# Reshaping a minibinder along a strand of TolA

An arginine at the end of the target's last strand stands out at this site: its backbone pairs with the starting binder, while its side chain meets an aspartate and a glutamate. The target is the cell envelope integrity protein TolA from Gammaproteobacteria, possibly a single domain of it.

Target sequence: MEAERAAEQAGQRRPESVSSSASGADINNYVNTIRATIQRRLDASKYAGQRCSLTLHLSRDGTVQAVDHLTGDDNLCNDALAAIYEIDKFPSPPSDGVYAVFKDATLSLRL

Starting minibinder, 81 residues: SELLRRLGLGPRHFFLPENGPPIDLPAKASPEQRERRREALERAERMAREGASDEEIRRDVHRAFFAIYDEIEAELARAAQ

A model of the two together, with the target as the first chain:
């Protein structure tokens, strides 16, 4: 419940996992930032209903280290890959806890 | 697990629709949808033991996850009406 989650996010547990120190709101805000940054470089009308799942590997400052495990519709996957590497750097994760989630996060796009 | 990491199927999976908020699958899934996710991951482990390629396994898991995502997206759309 909220108090229990807040205690975990405040680091009341022994720090064994960085993900326990990030709020769900911070995580959702950051994934929305990633989505918006990618979507600006894609024309959604070209992909109507196409899907691509990929794993994004970020450094702590938001630099793209790798994109791998792309699975789905090749046109969308190829264009998403190109867009992400053209971006090269997303806005920095706002905390170490958010970074822990997104250093190797799986994202599934549908346009 | 090591298989999950090798396949790029770590514990955090976000569905990013064209319009609307991202969907964190574990957070929005019903108990039945969570069970289907678990079954898909167990099937992935069986496929690996049986010698299926990582690409074949990823496609099978991807199909199952997107089926669940489609259901959740439809449920959210109906709830918004």

Structures and outcomes alike are computed here, with no affinity measurement behind them.

The binder's first strand pairs with target Thr106, Ser108 and that arginine, Arg110, laying binder Phe14 and Leu16 on a largely hydrophobic surface. Its third helix reaches from target His69 and Thr71 to target Arg110. Each trial changes the baseline, meaning the best design so far. Residues belong to the binder unless marked as the target's.

## Trial 1: p.Phe15Tyr + p.Pro17Ser

The pair p.Phe15Tyr + p.Pro17Ser is predicted to improve binding and enters the baseline. On the strand, Tyr15 keeps the ring against target Ser108 and also reaches target Arg110. The backbone hydrogen bond at position 17 moves from target Arg35 to target Gln39, while Glu18 picks up the released partner. Removing proline may let the strand's end settle, though either change could be responsible.

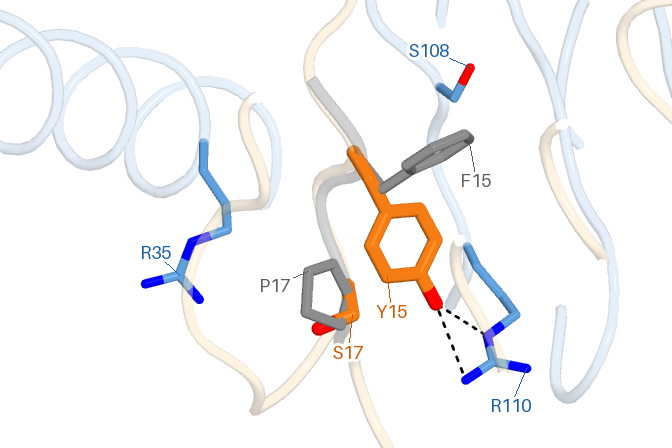
Changes p.Phe15Tyr + p.Pro17Ser, with old side chains gray, new ones orange, and target Arg35, Ser108 and Arg110 blue. Here and below, any dashes link polar atoms that lie close in one sampled model; the text follows the consensus of the predictions, so the two can differ.

## Trial 2: p.Arg6Trp + p.Gly8Asn

Predicted binding is much weaker with p.Arg6Trp + p.Gly8Asn. In the first helix, position 6 trades a backbone hydrogen bond to target His69 for packing against it. In the following loop, Asn8 loses glycine's backbone bonds to target His69 and Thr106, and the binder shifts. That turn may need a conformation that comes easily only to glycine.

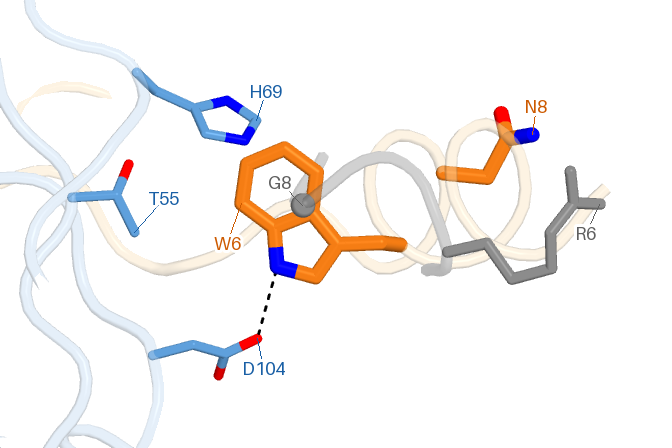
Changes p.Arg6Trp + p.Gly8Asn near target Thr55, His69 and Asp104, with the old binder laid onto the new pose.

## Trial 3: p.Phe14His + p.Gly20Tyr

The calculation strongly disfavors p.Phe14His + p.Gly20Tyr and cannot place the binder reliably. Phe14 normally nestles among target Ile27, Val31, Val101, Phe102, Ala105 and Leu107, a greasy pocket that probably suits polar histidine poorly. Loop residue Gly20 only grazes target Arg35, but a tyrosine there could also strain the turn.

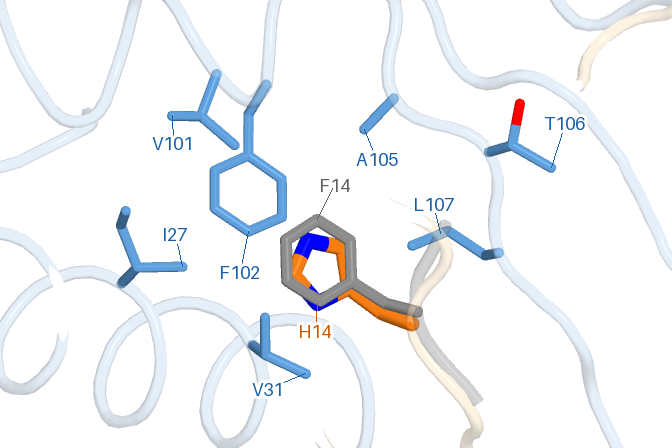
Change p.Phe14His among target Ile27, Val31, Phe102 and Leu107.

## Trial 4: p.Phe14Tyr + p.Phe66His

Together, p.Phe14Tyr + p.Phe66His are predicted to destabilize the complex severely, leaving no trustworthy arrangement to inspect. Tyrosine would bring a hydroxyl into the nonpolar pocket. On the third helix, histidine replaces a ring resting against target Arg51, Ser108, Leu109 and Arg110. Added polarity could be costly in either place.

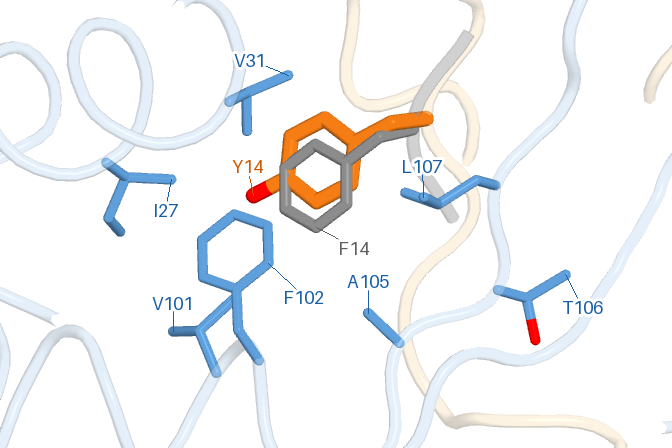
Change p.Phe14Tyr with target Val31, Val101, Phe102 and Ala105.

## Trial 5: p.Arg12Ile + p.His62Thr

With p.Arg12Ile + p.His62Thr, predicted binding is weaker. Arg12 begins the strand, lying against target Val101 and pairing with the backbone of target Thr106, whereas isoleucine only brushes both. On the third helix, Thr62 keeps target Thr71 but loses histidine's hydrogen bond and packing with target Ser53, presumably for lack of reach.

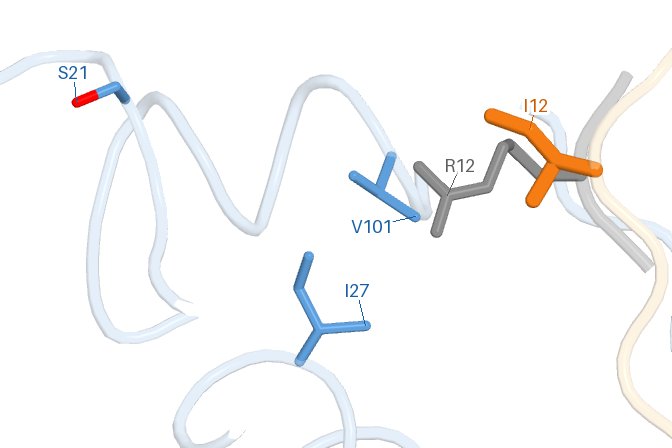
Change p.Arg12Ile beside target Ser21, Ile27 and Val101.

## Trial 6: p.Ser17Met + p.Arg58Tyr

The combination p.Ser17Met + p.Arg58Tyr is predicted to impair binding greatly. In the baseline, the Ser17 backbone bonds to target Gln39, and Arg58 on the third helix lies across target His69 and Thr71, hydrogen-bonding to the latter. The variant has no dependable placement, so its contacts cannot tell us which change matters.

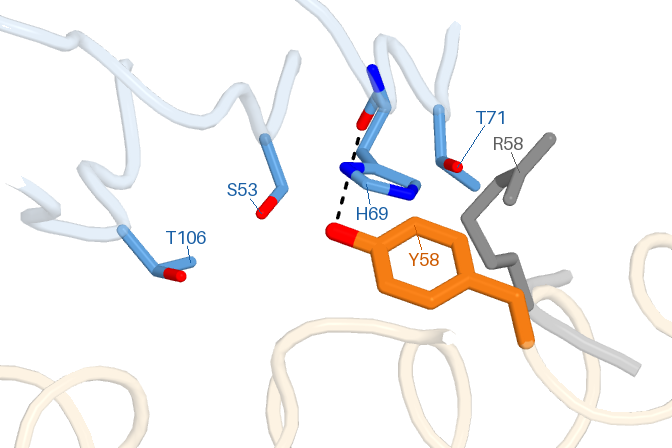
Change p.Arg58Tyr near target Ser53, His69 and Thr71.

## Trial 7: p.Pro11Asn + p.Leu16Ile + p.Phe66Trp

The set p.Pro11Asn + p.Leu16Ile + p.Phe66Trp is predicted to stabilize the complex, and all three are carried forward. Where loop residue Pro11 makes no lasting contact, Asn11 lies against target Asp104 and Ala105 and hydrogen-bonds to target Thr106 and the target Asp104 backbone. Ile16 preserves leucine's contacts. Trp66 retains the aromatic packing and adds a hydrogen bond to target Ser53, which its indole NH allows. The new polar contacts plausibly explain the gain, although no change is tested alone.

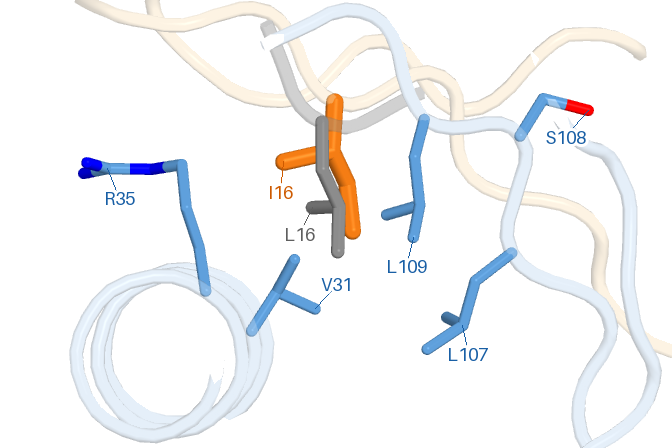
Change p.Leu16Ile with target Val31, Arg35, Leu107 and Leu109.

## Trial 8: p.Phe14Leu + p.Arg58Glu + p.Glu73Asp

Introducing p.Phe14Leu + p.Arg58Glu + p.Glu73Asp makes predicted binding far weaker. Leu14 maintains the strand pairing but no longer reaches target Ile27 or Val101, suggesting an underfilled pocket. Glu58 hydrogen-bonds to target His69 but gives up arginine's packing. Farther along that helix, Asp73 preserves the salt bridge to target Arg110.

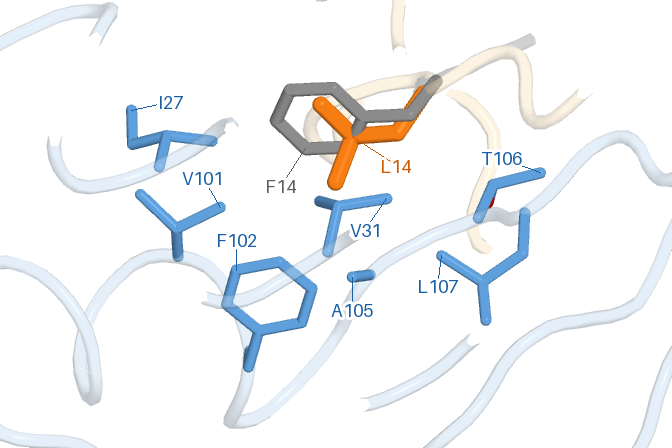
Change p.Phe14Leu among target Ile27, Val31, Val101 and Phe102.

## Trial 9: p.Arg58Phe + p.Trp66Ala

The changes p.Arg58Phe + p.Trp66Ala are heavily disfavored by the calculation. Phe58 touches target Thr71 but loses target His69. Ala66 scarcely reaches target Arg51, abandoning tryptophan's broad contact with the target strand and its bond to target Ser53. A methyl group probably leaves too much of this surface uncovered.

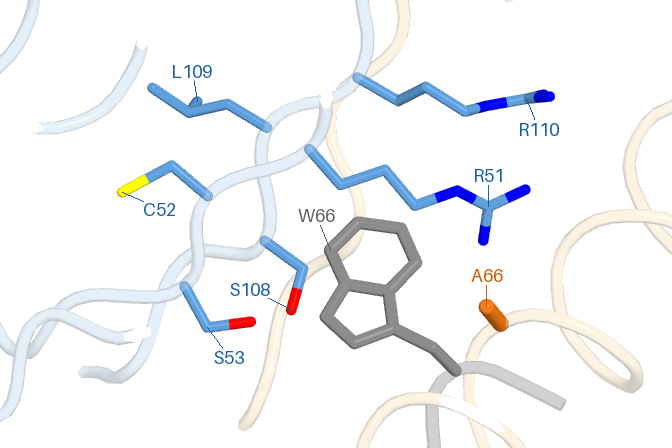
Change p.Trp66Ala opposite target Arg51, Ser53, Ser108 and Arg110.

## Trial 10: p.Leu7Arg + p.Phe14Gln + p.Arg58Met

For p.Leu7Arg + p.Phe14Gln + p.Arg58Met, the prediction is a sharply destabilized complex with no reliable pose. Leu7, in the first helix, only skims target His69, and methionine removes the charge at position 58. An amide in the hydrophobic pocket is the likeliest trouble, though that remains an inference.

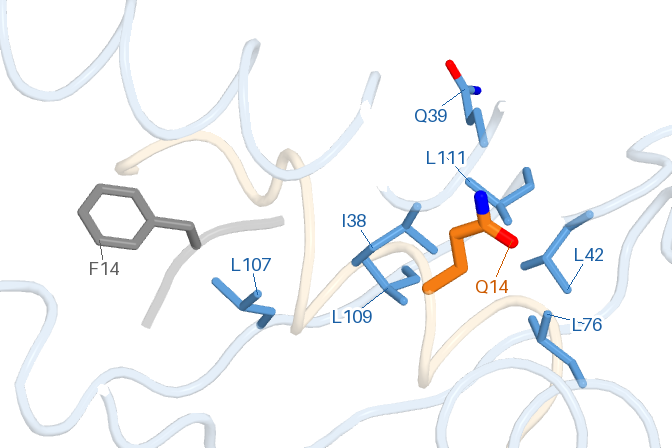
Change p.Phe14Gln, with the variant laid onto the earlier pose, near target Ile38, Leu42, Leu107 and Leu109.

## Trial 11: p.Arg12Val + p.Ile16Ser

Predicted binding falls steeply with p.Arg12Val + p.Ile16Ser, and the binder's position becomes uncertain. Ile16 normally covers target Val31, Arg35, Leu107 and Leu109, a job for which serine seems too small and polar. Val12 may also miss arginine's contact with target Val101, much as isoleucine does.

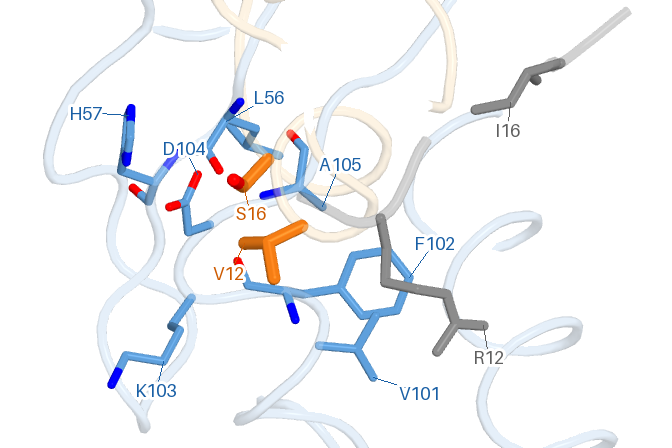
Changes p.Arg12Val + p.Ile16Ser, with the variant superposed on the earlier pose, and target Val101, Phe102 and Asp104.

## Trial 12: p.Pro26Gly + p.Arg58Lys

With p.Pro26Gly + p.Arg58Lys, predicted binding is much stronger, and both join the baseline. Lys58 keeps the positive charge and the packing against target His69, adding a hydrogen bond there while leaving target Thr71. Loop position 26 makes no persistent contact before or after. Asn11 and Glu18 actually lose hydrogen bonds, so the contacts do not explain a gain this large.

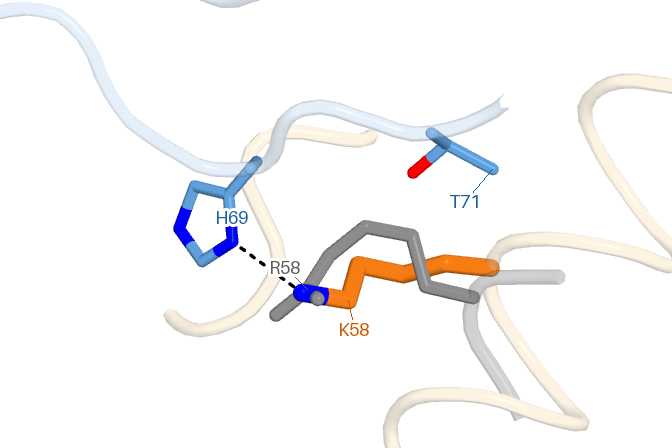
Change p.Arg58Lys beside target His69 and Thr71.

## Trial 13: p.Leu7Thr + p.Arg12Gln

The pair p.Leu7Thr + p.Arg12Gln is predicted to impair binding. Thr7 remains at the fringe of target His69, and Gln12 keeps both the packing with target Val101 and the pairing with target Thr106. The contacts offer no explanation, although lost charge or altered packing within the binder might matter.

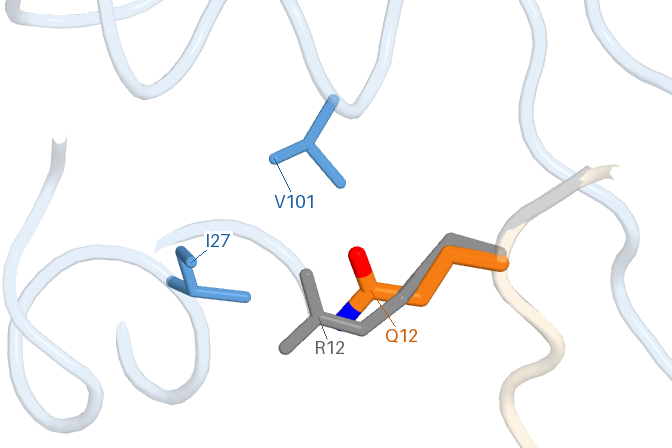
Change p.Arg12Gln near target Ile27 and Val101.

## Trial 14: p.Arg12Tyr + p.His13Leu

The calculation disfavors p.Arg12Tyr + p.His13Leu by a wide margin. Yet Tyr12 retains arginine's contacts and adds target Pro15, while its strand neighbor Leu13 rests on target Thr106 as histidine does. Contacts do not account for the loss; these positions may simply prefer their original, more polar side chains.

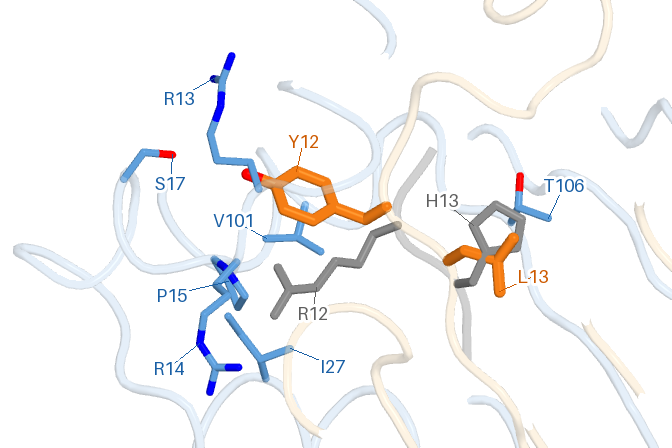
Changes p.Arg12Tyr + p.His13Leu with target Pro15, Val101 and Thr106.

## Trial 15: p.His13Asn + p.Pro22Asp

Combining p.His13Asn + p.Pro22Asp is predicted to destabilize the complex greatly. Asn13 stays on target Thr106 and adds a hydrogen bond to target Ser108. In the loop, Pro22 sits against Val31, Asn32 and Arg35 of the target helix, whereas aspartate hardly reaches the valine. Losing that ring's packing is a plausible cause, though Trp66 also changes partners.

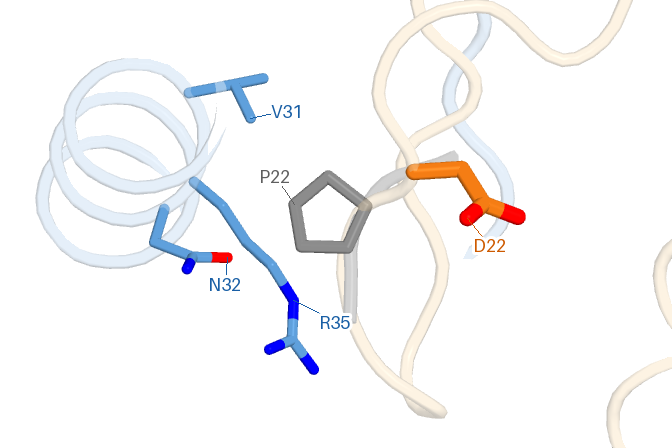
Change p.Pro22Asp beside target Val31, Asn32 and Arg35.

## Trial 16: p.Glu18Arg + p.Arg59Tyr

Predicted binding is essentially unchanged by p.Glu18Arg + p.Arg59Tyr, so the baseline stays. Both original residues make only glancing contact. In the loop, Arg18 settles against target Ala44 and Leu111 and pairs with the target Arg110 backbone, while Tyr59 on the third helix meets target Thr71. Tyr15 loses target Ser108, perhaps offsetting these peripheral gains.

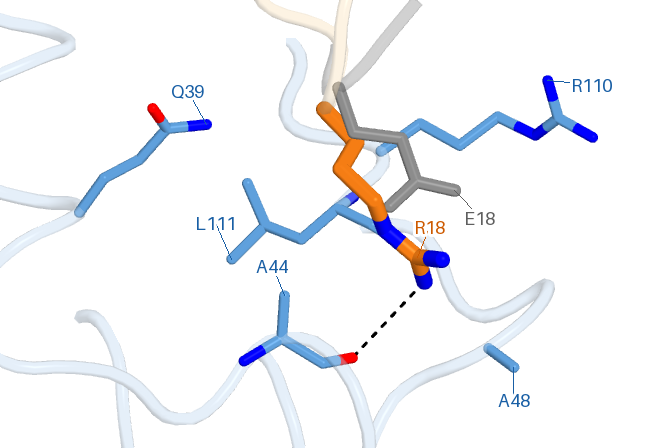
Change p.Glu18Arg near target Ala44, Arg110 and Leu111.

## Trial 17: p.His13Asn + p.Phe14Asp

The changes p.His13Asn + p.Phe14Asp are predicted to impair binding severely, and no credible pose emerges. Aspartate would bury a charge in the hydrophobic pocket, probably at a steep desolvation cost. Asn13, replacing the histidine on target Thr106, appears in both this loss and trial 15 and may contribute.

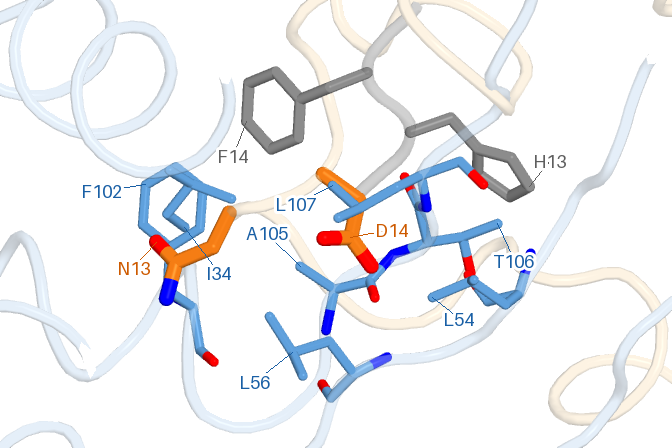
Changes p.His13Asn + p.Phe14Asp, with the variant laid onto the earlier pose, near target Phe102, Ala105, Thr106 and Leu107.

## The resulting design

The best design comes from trial 12 and carries p.Pro11Asn + p.Phe15Tyr + p.Leu16Ile + p.Pro17Ser + p.Pro26Gly + p.Arg58Lys + p.Phe66Trp. Its interface is confidently modelled, and predicted binding is much stronger than at the start.

Final sequence: SELLRRLGLGNRHFYISENGPPIDLGAKASPEQRERRREALERAERMAREGASDEEIKRDVHRAFWAIYDEIEAELARAAQ

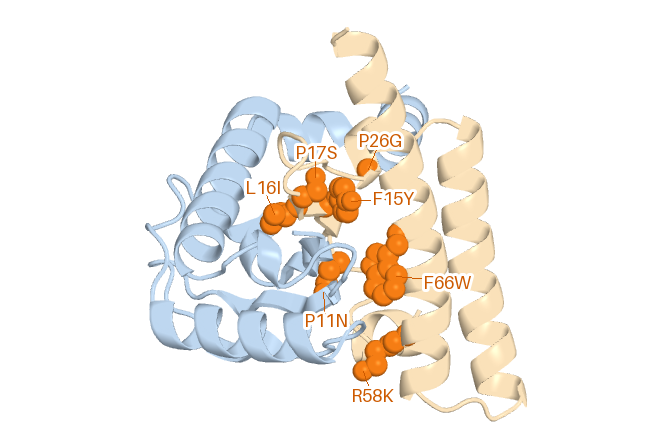
The whole final complex, with the target pale blue, the binder pale orange and side chains that differ from the start as orange spheres.

## What TolA wants from a binder

The predictions favor a strand paired with target Thr106 through Arg110, presenting phenylalanine at position 14 and isoleucine or leucine at 16. Every variant replacing Phe14, whether with histidine, tyrosine, leucine, glutamine or aspartate, fares much worse. Because changes always come in combination, each positional preference is an inference.

Around this core, the calculation favors keeping Gly8 in the turn, Arg12 and His13 on the strand, and Pro22 against the target helix, with Asn11 and Tyr15 extending the contact. On the third helix, it favors a positive residue at 58, especially lysine beside target His69, and His62 and Trp66 hydrogen-bonded to target Ser53. Asp70, never varied, forms salt bridges with target Arg51 and Arg110.

The predictions argue against polar or undersized side chains at 14 and 16, against stripping away the ring at 66, and against assuming that extra contacts at the rim make a better design.